A binder for this patch of a cytosolic 5'-nucleotidase 1A-like protein from Ovalentaria has a mixed chemical problem to solve. Aromatic side chains and a glycine-rich stretch offer surface to cover, but they lie among charged groups and backbone atoms that are costly to take out of water without a polar partner. The binder here is a nanobody, numbered sequentially along its chain and not by an antibody scheme. All the structures and effects described are computed, and none has been confirmed by experiment.

The target sequence: LRVAFDGDAVLFSNESERVFKRGLQAFLEHEEEKVKDPMNQGLFKTFLEVLERLKKKLKDPNDPYKKCPIRTYLVTSRDGGCGGYRAFNTLRMWGLRVDEAVFLGGSKKGPTLEKIRPHIFFDDQQSHVEAALKVGTVACHVPISSE

The starting nanobody: QVQLVESGGGLVQAGDSLRLSCAASGRTIDDYLMAWFRQAPGKEREFVAAIYPYYNFTYYADSVRGRFTISKDNAKNTVNLRMNSLKSEDTAIYYCAATREDIIPSRMSPRKFDYWGQGTQVTVSS

Modelled complex:
Amino acid sequence: LRVAFDGDAVLFSNESERVFKRGLQAFLEHEEEKVKDPMNQGLFKTFLEVLERLKKKLKDPNDPYKKCPIRTYLVTSRDGGCGGYRAFNTLRMWGLRVDEAVFLGGSKKGPTLEKIRPHIFFDDQQSHVEAALKVGTVACHVPISSE
Amino acid sequence: QVQLVESGGGLVQAGDSLRLSCAASGRTIDDYLMAWFRQAPGKEREFVAAIYPYYNFTYYADSVRGRFTISKDNAKNTVNLRMNSLKSEDTAIYYCAATREDIIPSRMSPRKFDYWGQGTQVTVSS
């Protein structure tokens, strides 16, 4: 079972997306200033917590090399700068992890989702959901409180 | 103790590609922040690219972003730098470096790295 998540407004709150509305430079300055501060949680943080607990229960104590049947992915538009660092540091400070993370830096999600082939993908942006559907990925649109 | 040895440098023409390799020994690099730095004659070492031990998260200097790719092979205990679209200003000695420090991408500095290779020369002619 492969489960993929967007970061902002899915695993994390939408605070940085609100700053991005003032422009890319405002976002970059905000993320550098806040780089050591974890983001506030999004609706799907608790779901990832449950998945991580389930992954621990599915480990075979008699075969420690057996791969877990559940894999989790972060697929984010954040790049390799302080914004991307903040994303994985937020997970680390929460005591959570994903199995893989992809930092796209503005590149489209479709090609990455085609390589991962997740069974389900969660994203708050309709255009990302539509891109996932074009490559045969089941995707769920996560609504944010509007305004 | 980690020992680092770079290879793959040489003389190339502008627009060419090169692949540098950094072989690590003594310890595995699984938990290390690995980076490439470079030093042109008469200049200070400058940051080129880094790869974190978590999620293979990568960070690049603005001057190389989009042209260079850092990658890590834990099975071979190596870090690689693929350099495409080389320019004359890329001419330098390239150094591989390692640390266990958790360095914020915007604060990459040579003094924060504990282990260094001896360097490999890259020369790009016009």

The nanobody approaches with two loops. Its CDR2 sets Tyr52, Tyr54, Tyr55 and Phe57 around the target's helical Phe88, with Tyr59 against the neighbouring glycines. Its CDR3 reaches the target's Tyr85 and Arg92 through Asp102, and the target's Glu32, Val35 and Lys36 through Ile104 and Ser106. Every mutation is in the nanobody, and each mutant is compared with the reference, the best design so far, beginning with this one.

The first mutant changes Phe57 to Tyr and Asp102 to Gln, and it comes out far behind in the prediction. In the reference, Phe57 lies against the target's Gly80, Gly84, Tyr85, Phe88 and Phe103, while Asp102 forms a hydrogen bond with Tyr85 and a salt bridge with Arg92. The mutant cannot be placed reliably on the target. Adding a hydroxyl to the ring and removing the charge could each be responsible.

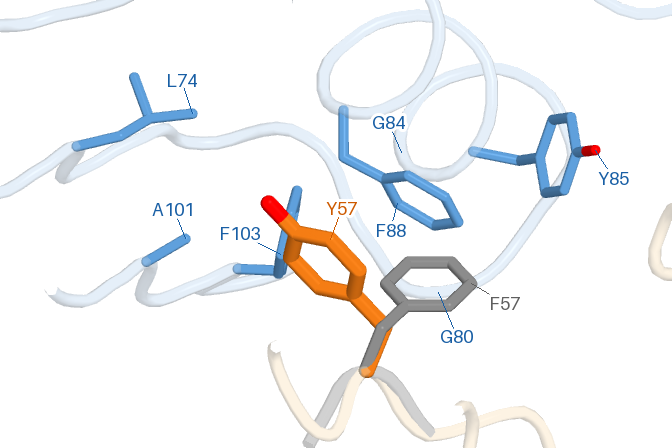
Phe57 to Tyr, overlaid on the reference pose near target Gly84, Tyr85, Phe88 and Phe103, with the old side chain gray, the new one orange and the target's residues blue. Throughout, dashed lines are the polar contacts of just the one model drawn; the description keeps to bonds found in a majority of the models.

Phe57 to Asn, on its own, is predicted to be strongly deleterious. No dependable binding mode remains. Glycines leave room for a flat ring to lie close to the target's backbone, and the nearby aromatics give it a nonpolar wall. A short, polar amide probably cannot fill that space as the phenyl ring does.

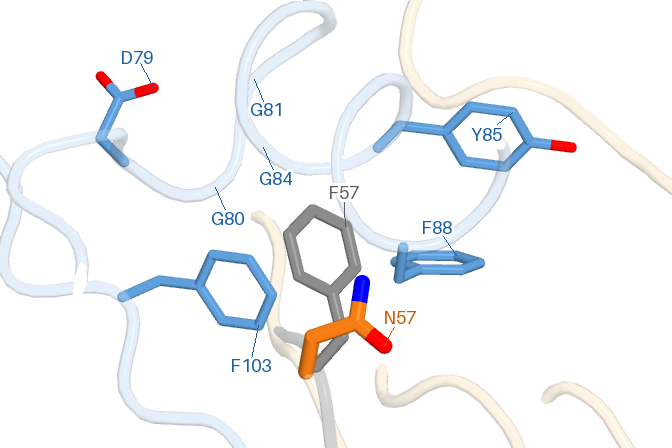
Phe57 to Asn, overlaid on the reference pose beside target Gly80, Gly84, Tyr85 and Phe88.

Combining Tyr52 to Pro with Phe57 to Ala puts the design far behind in the prediction. Both original rings touch the target's Tyr85 and Phe88, and without them the docking is uncertain. Much of the contact surface is removed at once, and proline may also distort CDR2, though the two mutations cannot be weighed separately.

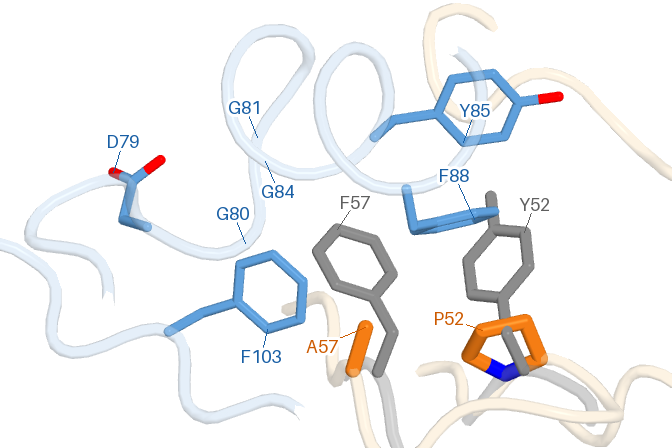
Tyr52 to Pro and Phe57 to Ala, overlaid on the reference pose by target Tyr85, Phe88 and Phe103.

Next comes Phe57 to Tyr alone, with a strongly deleterious predicted effect. The ring is kept, yet the nanobody finds no settled position. A likely reading is that the niche between the target's glycines and aromatics has no room or no partner for a hydroxyl. This mutation would be enough to explain the first mutant, which therefore says little about Gln102.

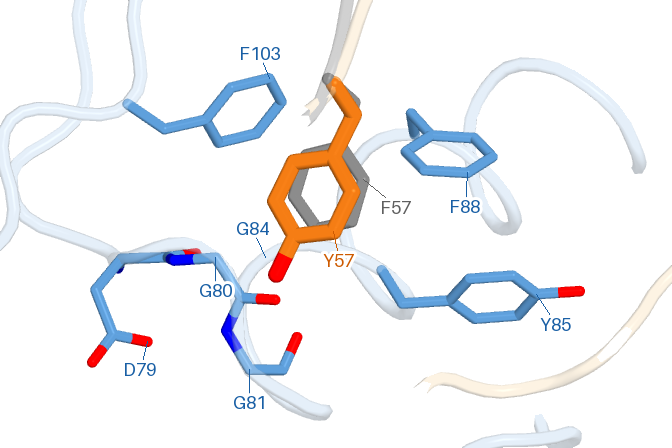
Phe57 to Tyr, overlaid on the reference pose among target Gly80, Gly84, Tyr85, Phe88 and Phe103.

With Tyr55 to Thr and Thr58 to Val, the prediction falls far behind the reference. Tyr55 normally rests against the target's Phe88, Val98 and Ala101 and hydrogen bonds to the Val98 backbone, whereas Thr58 only grazes Gly80. The mutant has no trustworthy pose. Threonine's shorter reach is the more obvious suspect, but an effect of Val58 on the loop is not excluded.

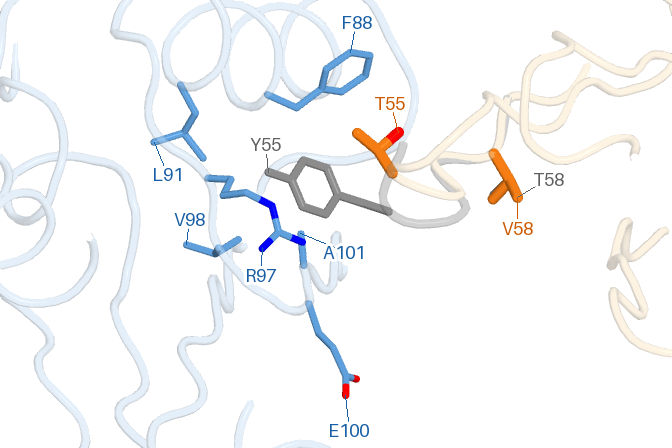
Tyr55 to Thr and Thr58 to Val, overlaid on the reference pose with target Phe88, Val98 and Ala101 drawn.

Tyr55 to Gly together with Ser106 to Leu is also predicted to be highly deleterious. Glycine removes the whole side chain that spans the target's Phe88 and Val98, and leucine cannot make the hydrogen bond that Ser106 gives to the target's Glu32. Both loops give something up, and the complex is left poorly defined.

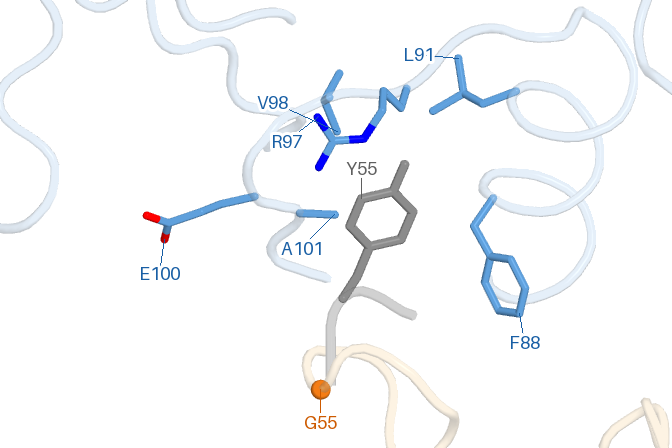
Tyr55 to Gly, overlaid on the reference pose near target Phe88, Leu91, Val98 and Ala101.

The mutant carrying Tyr55 to Trp and Arg107 to Asn comes out a long way behind in the prediction. Its placement on the target is unreliable. Tryptophan is aromatic, but it is bulkier than tyrosine and holds its hydrogen bond donor elsewhere, so it may not suit the space by the target's Val98. Arg107 has no consistent target contact, although it could matter to the shape of CDR3.

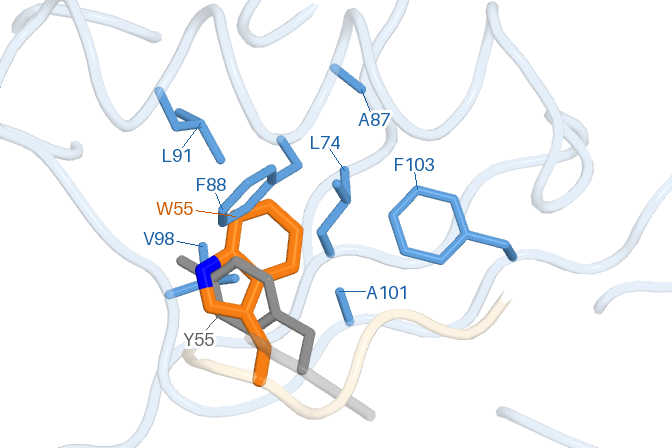
Tyr55 to Trp, shown with target Phe88, Leu91, Val98, Ala101 and Phe103.

Changing Tyr52 to Val and Tyr55 to Gln proves strongly deleterious in the prediction. Two rings that touch the target's Phe88 disappear, and no clear arrangement replaces the old one. Glutamine can donate a hydrogen bond in principle, but neither it nor valine offers a broad aromatic face.

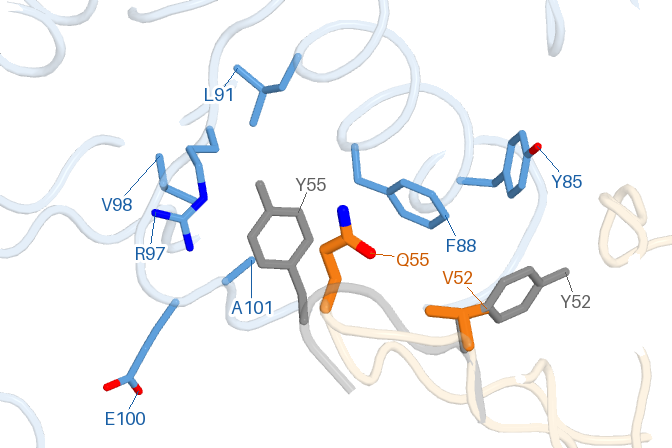
Tyr52 to Val and Tyr55 to Gln, overlaid on the reference pose around target Tyr85, Phe88 and Val98.

Phe57 to Tyr paired with Ser106 to Asn lands far behind in the prediction. With the pose in doubt, there is no telling whether Asn106 takes over serine's hydrogen bond to the target's Glu32. Tyr57 already causes a large loss by itself, so this mutant gives no verdict on the asparagine.

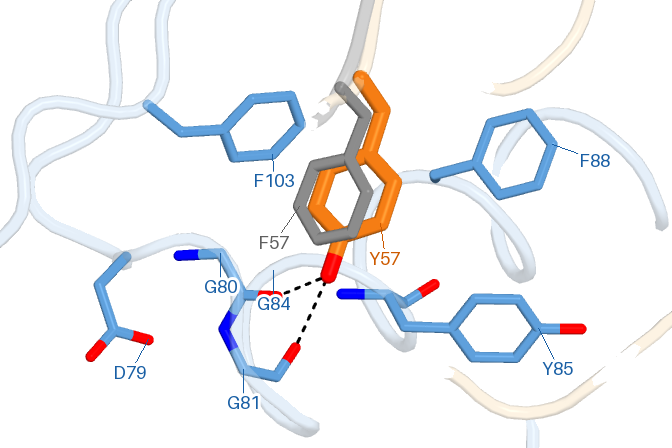
Phe57 to Tyr, shown beside target Gly80, Gly84, Tyr85, Phe88 and Phe103.

For Tyr52 to Phe with Tyr55 to Asp, the predicted effect is severely deleterious. Again the partners have no convincing fit. Phe52 keeps a ring that could meet the target's Tyr85 and Phe88, while Asp55 brings a charge to the nonpolar surface of Phe88, Val98 and Ala101. The aspartate looks like the harsher change, but that is an inference from chemistry alone.

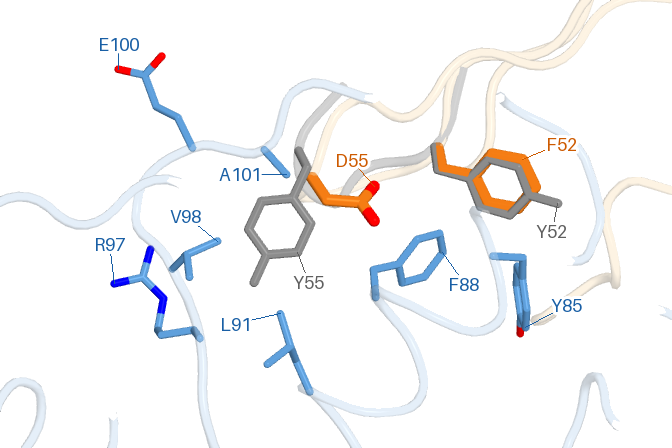
Tyr52 to Phe and Tyr55 to Asp, overlaid on the reference pose near target Tyr85, Phe88, Val98 and Ala101.

Tyr52 to His comes out ahead in the prediction and becomes the reference. The smaller ring stays against the target's Phe88 but no longer reaches Tyr85, and the nanobody's Tyr54 loses its hydrogen bond to the target's Arg92. These contacts do not explain the gain, though they show that position 52 can accept another flat ring.

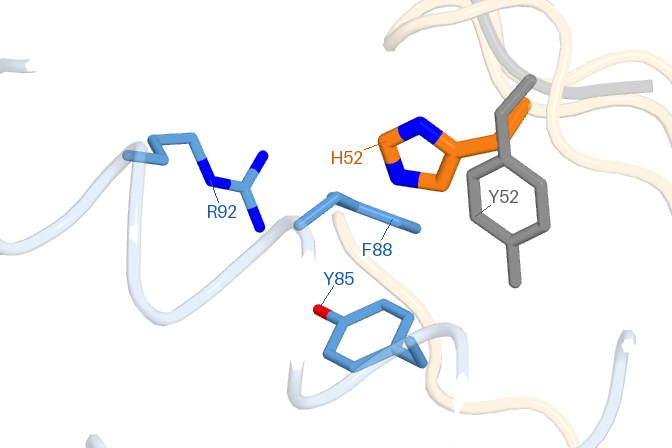
Tyr52 to His, shown with target Tyr85, Phe88 and Arg92.

Returning His52 to Tyr while changing Tyr54 to Asp is predicted to be beneficial, and both mutations are carried forward. Tyr52 recovers its contact with the target's Tyr85. Asp54 still touches the target's Phe88 and Arg92, as the tyrosine did, and adds a salt bridge to the arginine. This design differs from the start only at position 54, so its advantage over the start belongs to the aspartate, probably because a carboxylate complements Arg92 better than a phenol does.

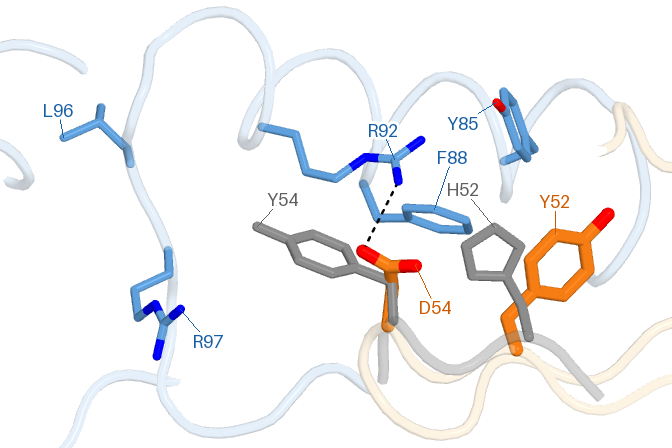
His52 to Tyr and Tyr54 to Asp, shown with target Tyr85, Phe88 and Arg92.

Asp54 to Gly combined with Asp102 to Glu drops far behind in the prediction. In the reference both aspartates pair with the target's Arg92, and Asp102 also lies against Tyr85 and hydrogen bonds to it. The mutant has no secure pose. Glycine deletes one carboxylate and the longer glutamate may misplace the other, but their shares of the loss are unknown.

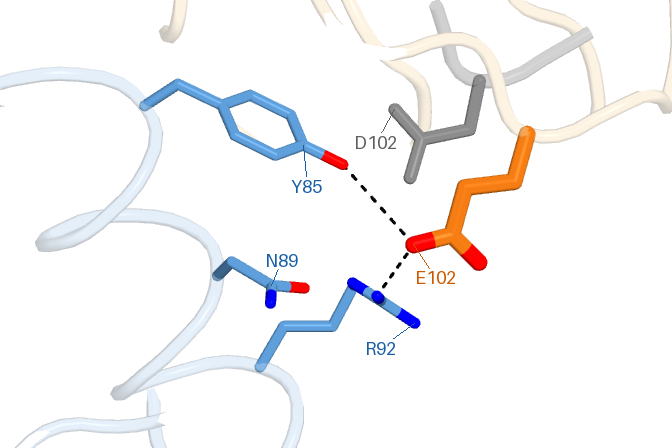
Asp102 to Glu, shown with target Tyr85, Asn89 and Arg92.

A mutant with Tyr59 to Asn and Ser106 to Asn comes out ahead in the prediction and is adopted as the reference. Tyr59 was resting on the target's Gly81, and Asn59 instead hydrogen bonds to the backbone of Gly80. Ser106, by now only brushing the target's Glu32 and Cys82, gives way to an amide that sits against both and hydrogen bonds to Glu32. The nanobody's Pro105 gains a contact with Cys82 as well. Amides plausibly suit this rim of accessible backbone and carboxylate, although neither mutation can claim the gain alone.

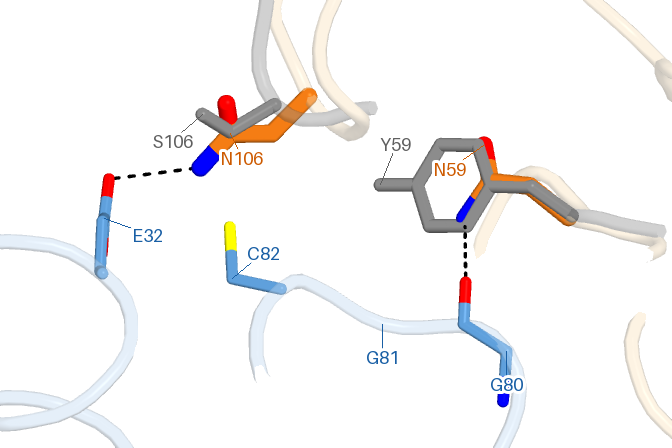
Tyr59 to Asn and Ser106 to Asn, shown with target Glu32, Gly80, Gly81 and Cys82.

Tyr52 to Ser plus Tyr55 to Phe is predicted to be strongly deleterious. Serine gives up the ring that meets the target's Tyr85 and Phe88. Phenylalanine could still cover the target's Phe88, Val98, Glu100 and Ala101, but it lacks the hydroxyl that presumably bonds to the Val98 backbone. With two changes and an uncertain pose, the value of that hydroxyl stays open.

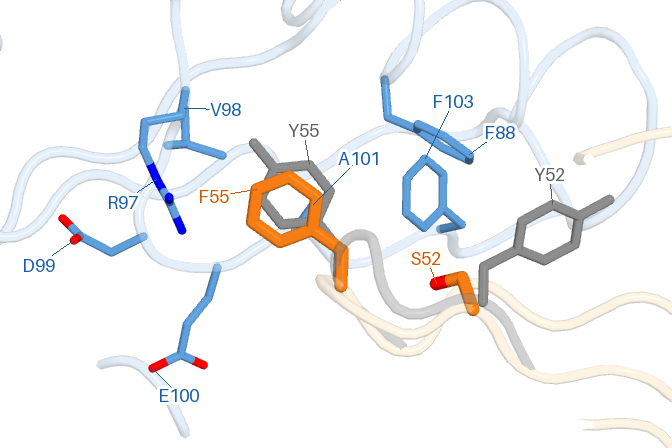
Tyr52 to Ser and Tyr55 to Phe, overlaid on the reference pose with target Phe88, Val98, Glu100 and Ala101 drawn.

The single mutation Asp102 to Ser comes out far behind in the prediction. Serine preserves the hydrogen bond to the target's Tyr85 but loses the close packing against that ring and the salt bridge to Arg92. The nanobody's Ile104 also slips off Tyr85. A hydrogen bond alone appears insufficient here, and aspartate's charge and shape probably help hold CDR3 in place.

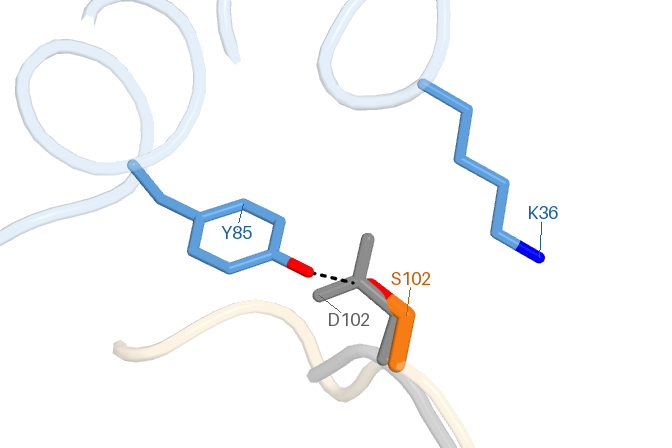
Asp102 to Ser, with the old binder laid onto the new pose, near target Lys36 and Tyr85.

Tyr52 to Val, made alone, has a large deleterious effect in the prediction. Valine keeps no lasting contact with the target, and the nanobody shifts. Asp54 loses the target's Phe88 and its salt bridge to Arg92, and Tyr55 loses its hydrogen bond to the Val98 backbone. New contacts, from Asn59 to the target's Asp79 and Gly80 and from Ile103 to its Val35, do not compensate. Since histidine is accepted here, a flat ring against Phe88 seems to be what keeps the rest of CDR2 aligned.

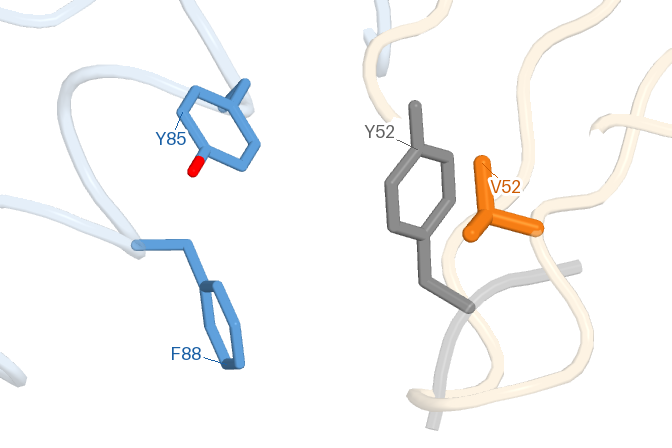
Tyr52 to Val, shown with target Tyr85 and Phe88.

Tyr55 to Leu with Phe57 to Asp leaves the design far behind in the prediction, with no credible docking. Leucine is nonpolar but its side chain cannot hydrogen bond to the target's Val98. Aspartate puts a charge among the target's Tyr85, Phe88 and Phe103, where even neutral polar replacements fare badly. Either mutation could account for the loss.

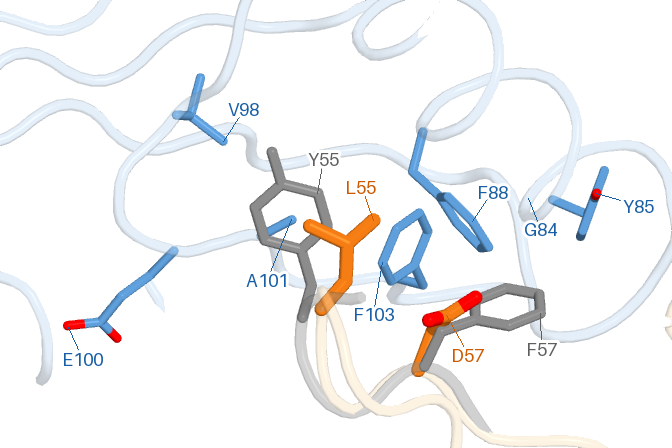
Tyr55 to Leu and Phe57 to Asp, overlaid on the reference pose near target Tyr85, Phe88, Val98 and Phe103.

The best design overall carries Tyr54 to Asp, Tyr59 to Asn and Ser106 to Asn. It comes out far ahead of the start in the prediction, with a confidently modelled interface.

Its sequence: QVQLVESGGGLVQAGDSLRLSCAASGRTIDDYLMAWFRQAPGKEREFVAAIYPDYNFTNYADSVRGRFTISKDNAKNTVNLRMNSLKSEDTAIYYCAATREDIIPNRMSPRKFDYWGQGTQVTVSS

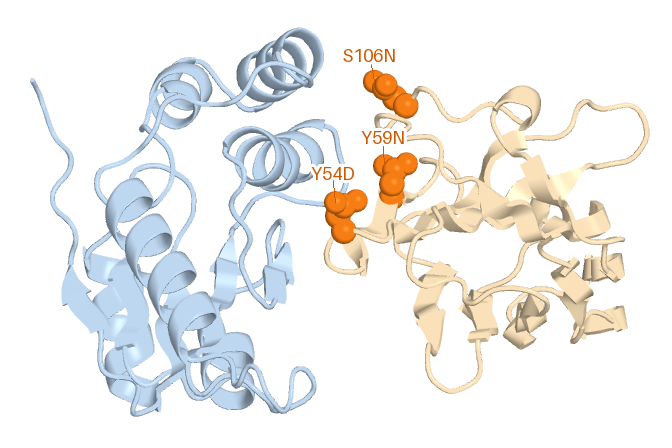
The whole final complex, with the target pale blue, the nanobody pale orange and the side chains that differ from the start as orange spheres.

For this target, the predictions favor an aromatic core with polar partners around it. The core gathers on the target's Tyr85 and Phe88. Nanobody position 57 wants phenylalanine, with even tyrosine strongly disfavored, and position 52 wants a flat ring such as tyrosine or histidine. Tyrosine is the safest choice at 55, where it joins nonpolar contact to a hydrogen bond with the target's Val98 backbone, although every replacement there came with a second mutation.

Around that core, the predictions favor aspartates at 54 and 102 facing the target's Arg92, and asparagines at 59 and 106, supported as a pair, for the target's Gly80 backbone and Glu32. The nanobody's Ile104 and Pro105 add nonpolar cover from the target's Val35 to its Cys82 and Tyr85, but were never varied. The changes to avoid are shrinking the core rings to small side chains, adding polar groups at 57, and trading the carboxylate at 102 for a small neutral group.